# Varying a nanobody against translation initiation factor eIF1

The target, eIF1: MSTSIENLKSFDPFADTGDDDTQSTNYIHIRCQQRNGRKTITTVQGVPAEYDLKRILKTLKKDFGCNGHINKDEELGDILQLQGDQRGKVMEFLTSALQIDKKTIQVHGF

The starting nanobody: DVQLVESGGGLVQPGGSLRLSCAASGFTISGNNMGWFRQAPGKEREFIGAIFGRGSSPFYAISEKGRFTISRDNSKNTLYLQMNSLRPEDTAVYYCAKVEVLFRGNDGDDAYWGQGTLVTVSS

In silico complex, binder last:
């Protein structure tokens, strides 16, 4: 099925048209996920490759007082994972230490 | 005007300690990336470590082995470098810097520099 996405209406490709695809290529995504009980994790996807994510992880674990690691993903690239809900602290770090434009950062809940 | 004035350098014997200070004016250090660099004679400027924006924990160059400690006193708008167990190879001019972007390539590319303070470690 070479066009198996046919269940998308030809007129309904708004989800795939132009700006959204370009937007997702340029965005950093900060997500928080709640696990069993009260445990949460924060993931940071899309940090540009020019930044040294290993040094960033080491610094944030120390400054935030949490554990963490880097998950490799074939499609999404390296994903920073931190224990706890670190969304606010990560936003401050990205905009101040890395000087990343807040408009390119999307924060996702839960 | 951004201005950084380093002090505390001097001659010290191997194994000794020095504390360097960097007085900042024209901006507040608590909201800015601040770092220490050094340049030995005939060598390129070398990153020692930094504190980012509103962070409280310094981070250091991978080659750093725990002899140096960076701290800051926001009430005095001053950055510090405590150097312990000094060795002759630590002889260099030490620079304080306001760094625009950290964790990218050359950490000092967009930095505002002080004039430096000379540390000489010699028996």
């Amino acid at each position: 099925m070479s066009t198996s996405i046919e269940n998308l209406k030809s007129f309904d490709p708004f989800a795939d048209t132009g700006d959204d695809d370009t937007q997702s290529t340029n965005y950093i995504h900060i997500r928080c996920q709640q696990r069993n009980g009260r445990k949460t994790i924060t993931t940071v996807q899309g940090v540009p490759a020019e930044y040294d994510l290993k040094r960033i992880l080491k610094t944030l674990k120390k400054d935030f007082g949490c554990n963490g690691h880097i998950n490799k993903d074939e499609e999404l690239g390296d994903i920073l994972q931190l224990q706890g809900d670190q969304r606010g602290k990560v936003m401050e770090f990205l905009t101040s230490a890395l000087q990343i434009d807040k408009k390119t950062i999307q924060v996702h809940g839960f | 005007d951004v201005q950084l004035v380093e002090s505390g350098g001097g001659l010290v014997q191997p194994g000794g300690s020095l504390r360097l200070s960097c007085a900042a004016s024209g901006f507040t250090i608590s909201g800015n990336n601040m770092g220490w660099f050094r340049q030995a004679p005939g060598k390129e400027r070398e990153f020692i470590g930094a504190i980012f924006g509103r962070g409280s924990s310094p981070f250091y160059a991978i080659s750093e082995k725990g002899r140096f400690t960076i701290s800051r006193d926001n009430s005095k708008n001053t950055l510090y470098l405590q150097m312990n167990s000094l060795r002759p190879e630590d002889t260099a001019v030490y620079y304080c810097a306001k760094v625009e972007v950290l964790f990218r390539g050359n950490d000092g590319d967009d930095a505002y520099w002080g004039q430096g303070t000379l540390v000489t470690v010699s028996s």

The site on eIF1 combined two helical stretches with a neighboring loop. Ile56, Thr59, Phe93, Ala97 and Leu98 formed a largely nonpolar patch, bordered by charged residues including Arg55 and Asp63, while the loop from Ala49 to Asp52 offered backbone for hydrogen bonding.

The nanobody met this site with all three binding loops: CDR1 at the target's Ser96 and Ala97, CDR2 around Asp63, and CDR3 across the patch and the loop. Numbering is sequential along each chain and follows no antibody scheme.

All structures and binding effects described here were computed, not measured. Each step mutated the parent, meaning the best design up to that point.

## Step 1: G105K

Introducing G105K into the binder increased its predicted affinity for eIF1. Gly105, in CDR3, had only grazed the target's Glu50. Lysine lay against Glu50, Tyr51 and Asp52, hydrogen-bonded to the backbone of Ala49, and paired its own backbone with that of Glu50.

A long side chain with a positive tip plausibly suited this acidic loop. Elsewhere, the binder's Phe59 and Phe103 gained contact with the target's Arg55 and Ala97, respectively, while binder Arg104 lost its packing against Glu50. This variant became the parent.

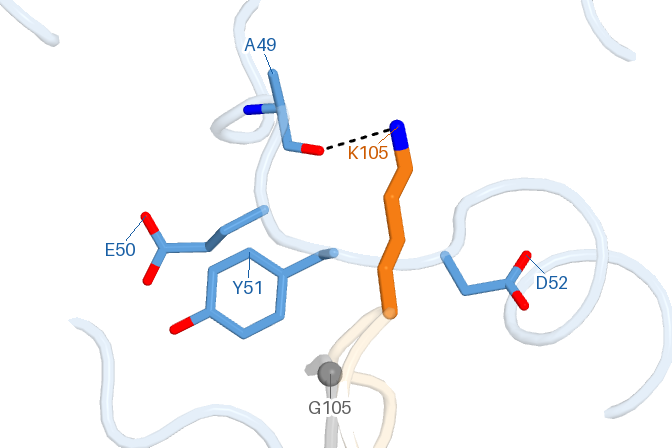
G105K beside target residues Ala49 to Asp52, with the old side chain in gray, the new one in orange and the target's residues in blue. Dashes in these pictures mark polar contacts in a single prediction; only those that persist from model to model count as bonds in the text.

## Step 2: G31D/F52Y

Swapped into the parent, G31D/F52Y boosted predicted binding. In CDR2, Tyr52 kept the phenylalanine's contacts with the target's Thr59, Asp63, Phe93 and Ala97 and added a hydrogen bond to Asp63. The backbone of binder Gly53 also gained a bond to target Ser96.

Tyrosine seems well suited to a spot where nonpolar surface meets a carboxylate. Position 31, in CDR1, made no lasting contact before or after, although the pairing left each mutation's share uncertain. Both were carried forward.

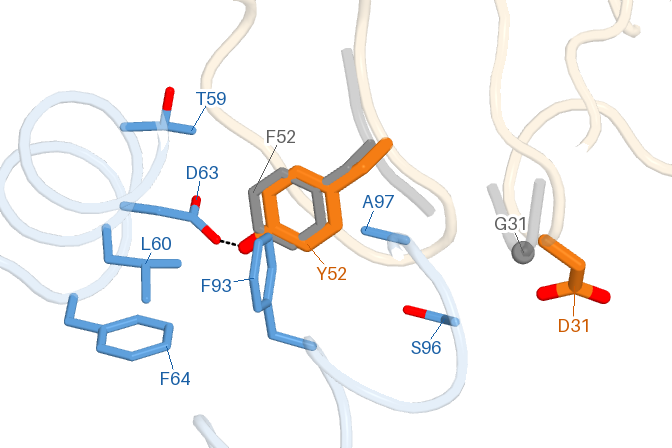
G31D/F52Y, with target residues including Thr59, Asp63, Phe93 and Ala97.

## Step 3: N33Y/Y52N

Following N33Y/Y52N, the nanobody was predicted to bind much less tightly. In CDR1, Tyr33 still touched the target's Ala97 but lacked asparagine's hydrogen bond to its backbone, and Asn52 kept none of the tyrosine's contacts. The binder shifted, its Gly53 and Ser56 losing their bonds to target Ser96 and Asp63. Added bulk at one position and a missing ring at the other could both have contributed.

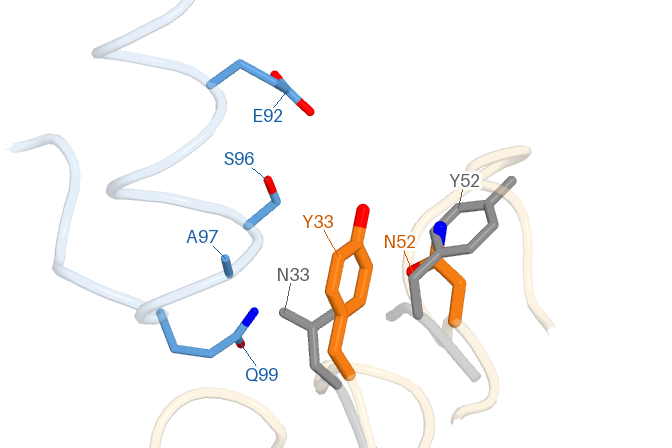
N33Y/Y52N near target Glu92, Ser96, Ala97 and Gln99, with the parent overlaid on the new pose.

## Step 4: S57G

As a result of S57G, a great deal of predicted affinity was lost. Ser57 in CDR2 had rested against the target's Lys62 and Asp63, bonding to the latter through both side chain and backbone. Glycine hardly reached Asp63, and the binder's Tyr52 lost its packing on target Thr59 and Asp63. Removing the hydroxyl and freeing the backbone probably loosened this whole part of CDR2.

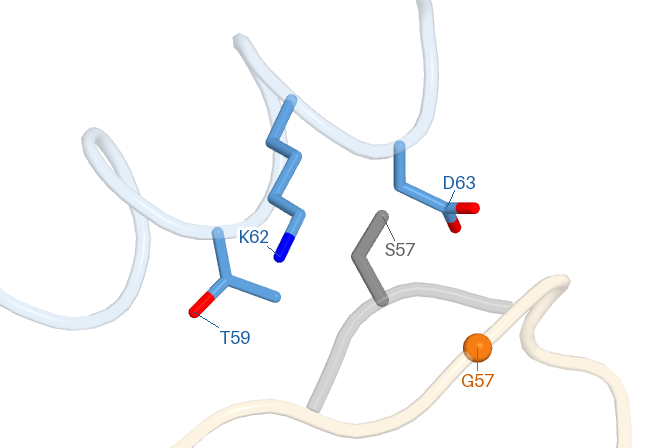
S57G with target Thr59, Lys62 and Asp63.

## Step 5: Y52F/R104K

When Y52F/R104K went into the binder, computed affinity fell. Phe52 preserved the ring contacts but could not hydrogen-bond to target Asp63, and the bond from binder Gly53 to target Ser96 disappeared. In CDR3, Lys104 retained the salt bridge to target Glu50 and the contact with Tyr51. The missing hydroxyl is thus the likelier cause, consistent with step 2, though it was not tested alone.

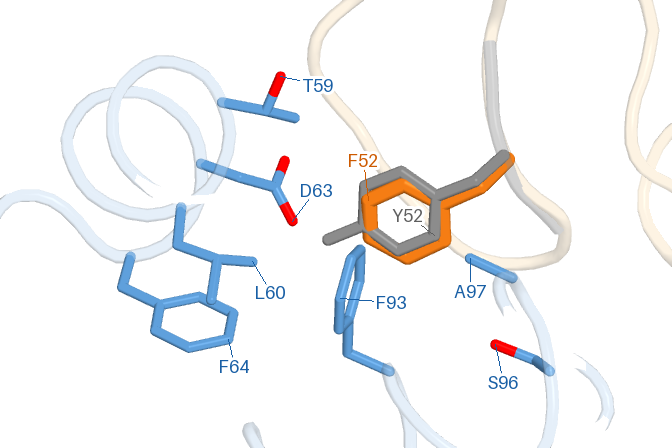
Y52F among target residues including Thr59, Asp63, Phe93 and Ser96.

## Step 6: F59S/F103R

Introducing F59S/F103R sharply decreased predicted affinity. In the parent, Phe103 of CDR3 had nestled among the target's Arg55, Ile56, Thr59, Phe93, Ala97 and Leu98, while Phe59 of CDR2 leaned on Arg55. The variant could not be placed reliably, so its contacts are unknown. Putting a positive charge into a mostly nonpolar patch beside another arginine was probably costly, as losing the second ring may have been.

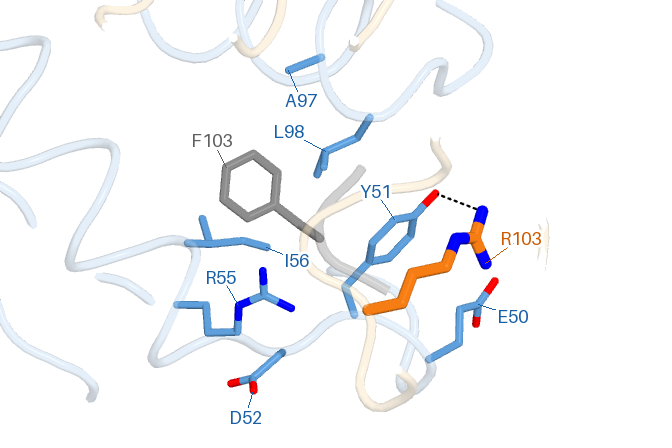
F103R with target residues including Asp52, Arg55, Ile56 and Leu98.

## Step 7: Y52R

In the parent, the Y52R change severely impaired modelled binding. Arginine gave up the tyrosine's place by target Thr59, Asp63, Phe93 and Ala97, and only brushed Thr95, Ser96 and Gln99. The binder's Arg54 also lost its salt bridge to target Glu92. Although a positive charge might look attractive near Asp63, this position apparently needed the flat surface of an aromatic ring.

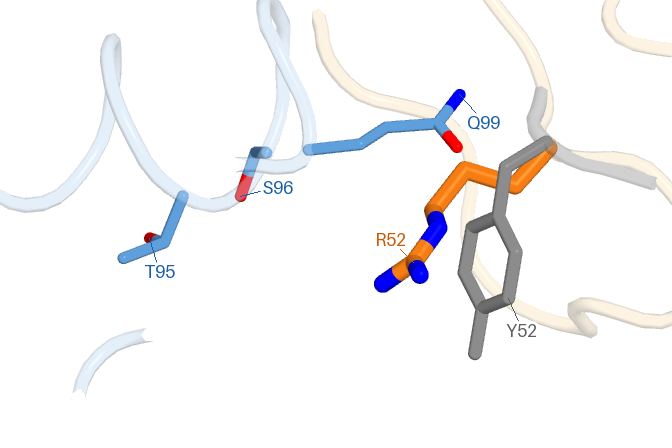
Y52R near target Thr95, Ser96 and Gln99, with the parent overlaid on the new pose.

## Step 8: Y52F/S57I

After Y52F/S57I, the binder was expected to hold eIF1 far less tightly. Ile57 made no stable contact, Phe52 retained only the target's Ala97, and binder Ser56 lost its backbone bond to target Asp63. Two hydroxyls that had served Asp63 were gone at once. Since Phe52 had packed normally in step 5, the branched isoleucine may have caused the wider disruption.

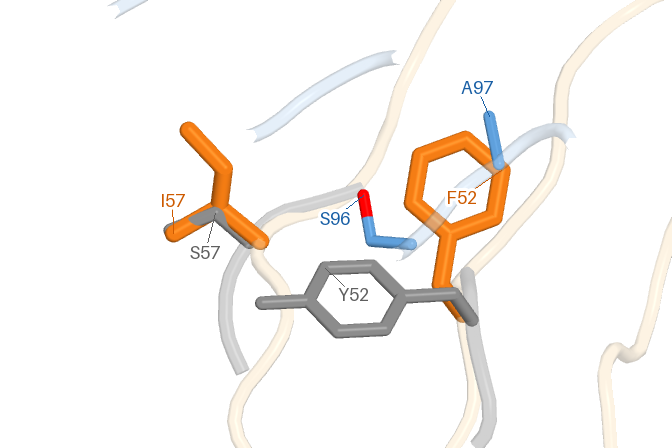
Y52F/S57I with target Ser96 and Ala97, the parent superimposed on the new pose.

## Step 9: F59Q/F103S

With F59Q/F103S, much of the computed affinity was lost. No dependable model of the complex emerged. Glutamine replaced the ring that had leaned on target Arg55, and serine was presumably too small and polar to cover the patch around Ile56, Phe93 and Leu98. As in step 6, the two effects could not be separated.

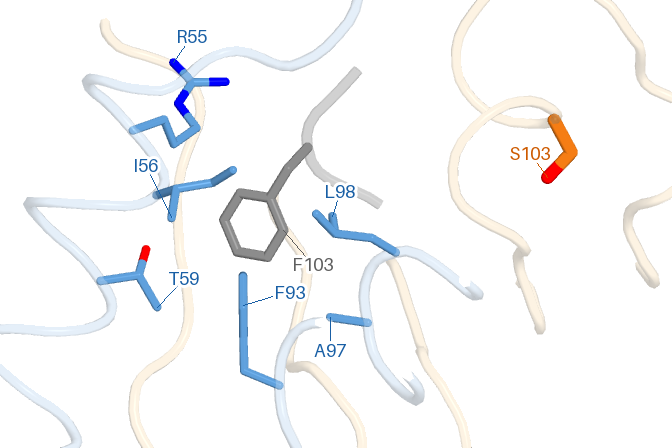
F103S laid onto the parent's pose, with target residues including Ile56, Phe93 and Leu98.

## Step 10: G53S/R104G

When G53S/R104G was put into the binder, predicted affinity dropped. Ser53 touched the target's Ser96 but lacked glycine's backbone hydrogen bond to it. Gly104 surrendered the salt bridge to target Glu50 and the packing against Tyr51, and the binder's neighboring Phe103 and Lys105 lost some contact too. A salt bridge gained between binder Asp107 and target Arg55 evidently did not compensate.

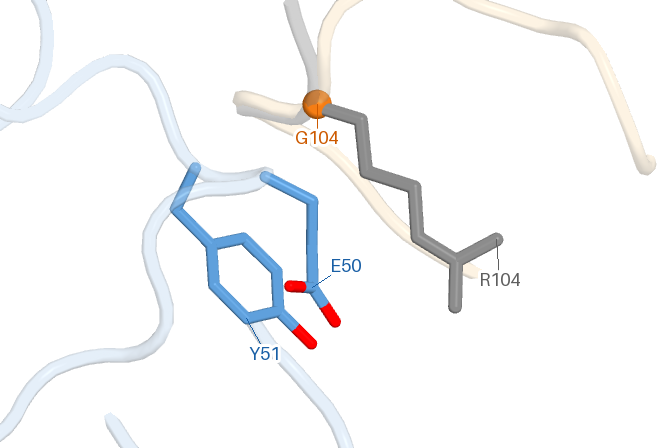
R104G beside target Glu50 and Tyr51.

## Step 11: P58Q/F103P

Introducing P58Q/F103P greatly decreased modelled affinity. The binding geometry became uncertain. Pro58 in CDR2 had only skimmed the target's Lys62, whereas Phe103 had covered the nonpolar patch and paired its backbone with target Asp52. Proline lacks both an aromatic ring and a backbone NH, which makes F103P the stronger suspect, though P58Q could also have reshaped CDR2.

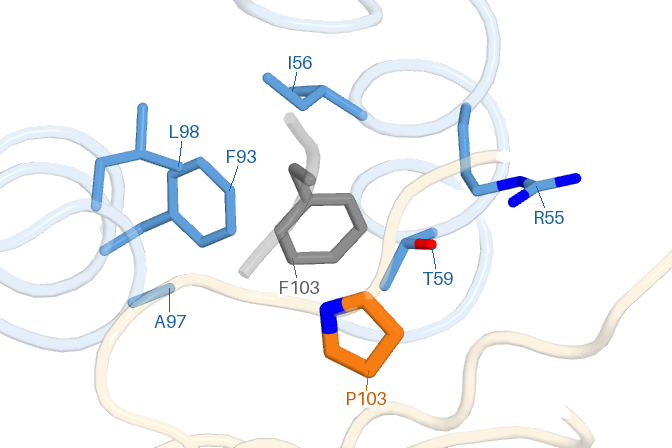
F103P laid onto the parent's pose, near target residues including Arg55, Ile56 and Phe93.

## Step 12: R54K

Swapped into the parent, R54K did not appreciably alter predicted binding. In CDR2, lysine still lay against the target's Glu92 but no longer formed arginine's salt bridge. That bridge therefore seems to have contributed little, as is common for charge pairs that compete with water. The parent was retained.

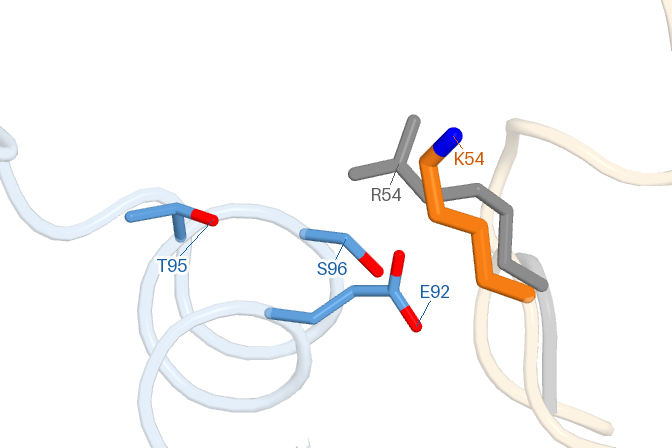
R54K with target Glu92, Thr95 and Ser96.

## Step 13: N33L/F103L

Following N33L/F103L, the nanobody was predicted to bind far more weakly. It had no convincing placement on eIF1. Leucine's side chain could not reproduce the hydrogen bond from binder Asn33 to the backbone of target Ala97, and at position 103 it offered less surface than phenylalanine. Hydrophobicity alone may not satisfy the patch, although either mutation could have done the damage.

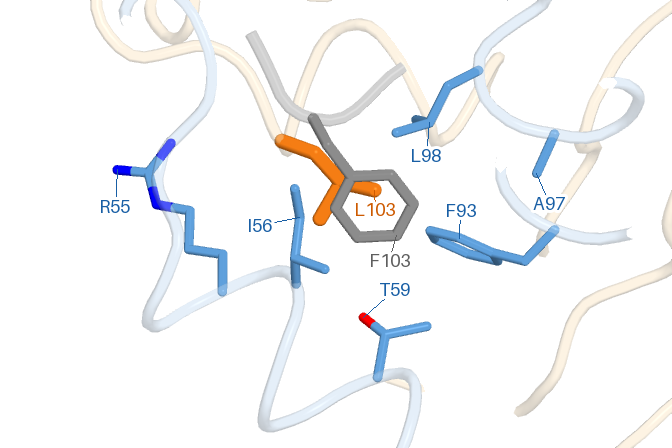
F103L among target residues including Ile56, Thr59, Phe93 and Leu98.

## Step 14: R54G/E100R

As a result of R54G/E100R, predicted affinity was gained. Gly54 gave up the contact with target Glu92, in keeping with a dispensable salt bridge. In CDR3, Arg100 only grazed the target's Ala97 and Gln99, just as glutamate had.

These contacts do not explain the gain. Glycine might have eased the CDR2 turn, or the charge reversal might have helped at longer range. Both mutations entered the new parent.

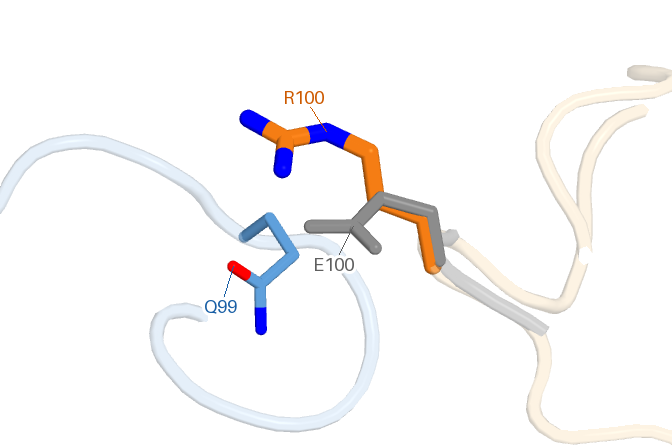
E100R near target Gln99.

## Step 15: L102W

When L102W was placed in the binder, computed affinity fell steeply. Leu102 in CDR3 had engaged the target through a backbone-to-backbone hydrogen bond with Ala97, which tryptophan could in principle also make. Yet the variant yielded no trustworthy bound structure. Leucine may have supported the loop's shape in a way the larger ring could not.

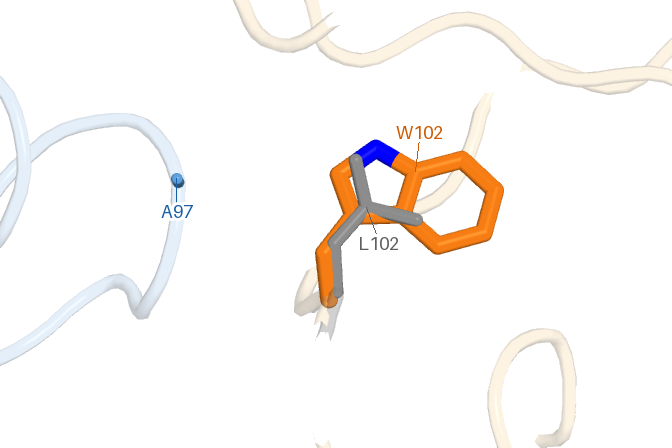
L102W beside target Ala97.

## Step 16: L102D

Introducing L102D decreased predicted affinity drastically. Again the complex could not be modelled with confidence, leaving the fate of the bond to target Ala97 unknown. With both a bulky aromatic and a small acid faring badly, leucine's size and nonpolar character probably helped position CDR3, a role that target contacts alone would not reveal.

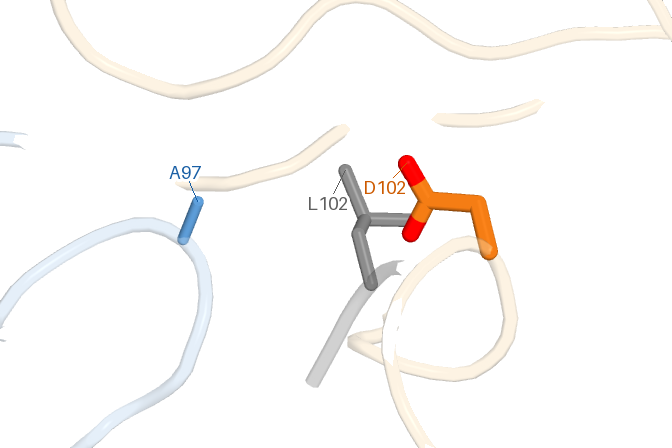
L102D laid onto the parent's pose, next to target Ala97.

## Step 17: Y52F/F103L

Made in the parent, the Y52F/F103L change strongly impaired modelled binding. No reliable pose remained after removing the hydroxyl that bonded to target Asp63 and the ring that covered the nonpolar patch. Phe52 had been compatible with a defined interface in the starting design and in step 5, so suspicion falls mainly on Leu103, which this variant shared with step 13.

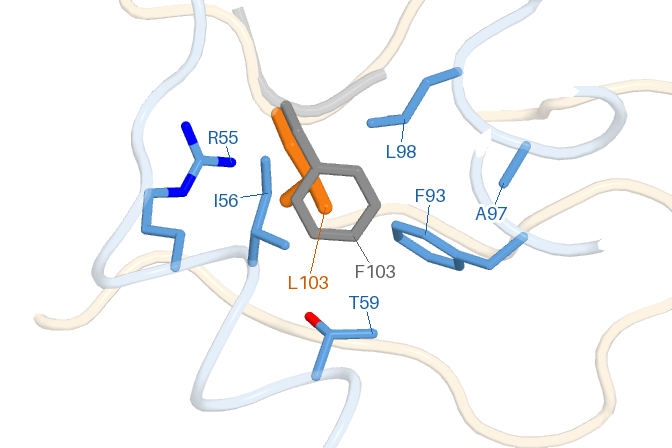
F103L with target residues including Arg55, Phe93, Ala97 and Leu98.

## Step 18: G55K/F59H

After G55K/F59H, the binder was expected to bind much less tightly. Gly55 in CDR2 had lightly touched target Asp63, while lysine found no steady partner. His59 rested on target Thr59 instead of Arg55. The binder's Tyr52 lost packing against Thr59 and Asp63, and its Ser56 lost a backbone bond to Asp63, suggesting that one or both mutations unsettled CDR2. Neither was kept.

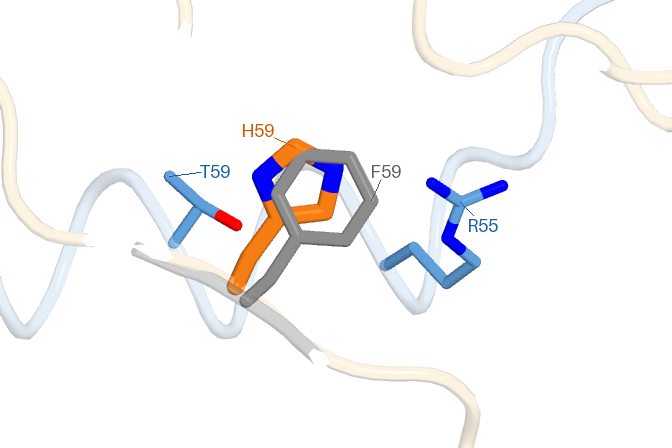
F59H with target Arg55 and Thr59.

## The best design: G31D/F52Y/R54G/E100R/G105K

The best design came from step 14 and also carried the mutations of steps 1 and 2. Its interface was modelled with confidence, and its predicted binding was far better than that of the starting nanobody.

Its sequence: DVQLVESGGGLVQPGGSLRLSCAASGFTISDNNMGWFRQAPGKEREFIGAIYGGGSSPFYAISEKGRFTISRDNSKNTLYLQMNSLRPEDTAVYYCAKVRVLFRKNDGDDAYWGQGTLVTVSS

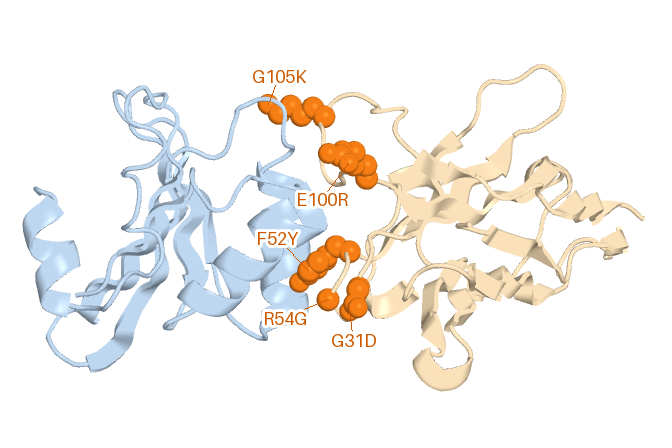
The whole complex, with eIF1 in pale blue, the binder in pale orange and the side chains that differ from the start as orange spheres.

## What eIF1 wants from a binder

The predictions favor two aromatic anchors. The binder's Phe103 covered the target patch around Ile56, Phe93 and Leu98, and every variant replacing it fared far worse, though each carried a second mutation. At binder position 52, tyrosine was preferred, combining ring packing with a hydrogen bond to target Asp63.

Around these anchors, they favor small hydrogen-bonding residues, Ser56 and Ser57, facing target Asp63, and long positive ones, Arg104 and Lys105, along the target's Glu50 loop. They also support keeping Leu102 and, on the evidence of paired mutations, Asn33, Phe59 and the glycines at binder positions 53 and 55.

The changes to avoid are those that remove the anchoring rings, strip hydroxyls from around Asp63, or put bulk or an acid at position 102. Salt bridges alone were a poor guide: the one to target Glu92 appeared expendable, and gaining one to Arg55 never rescued a variant's predicted affinity.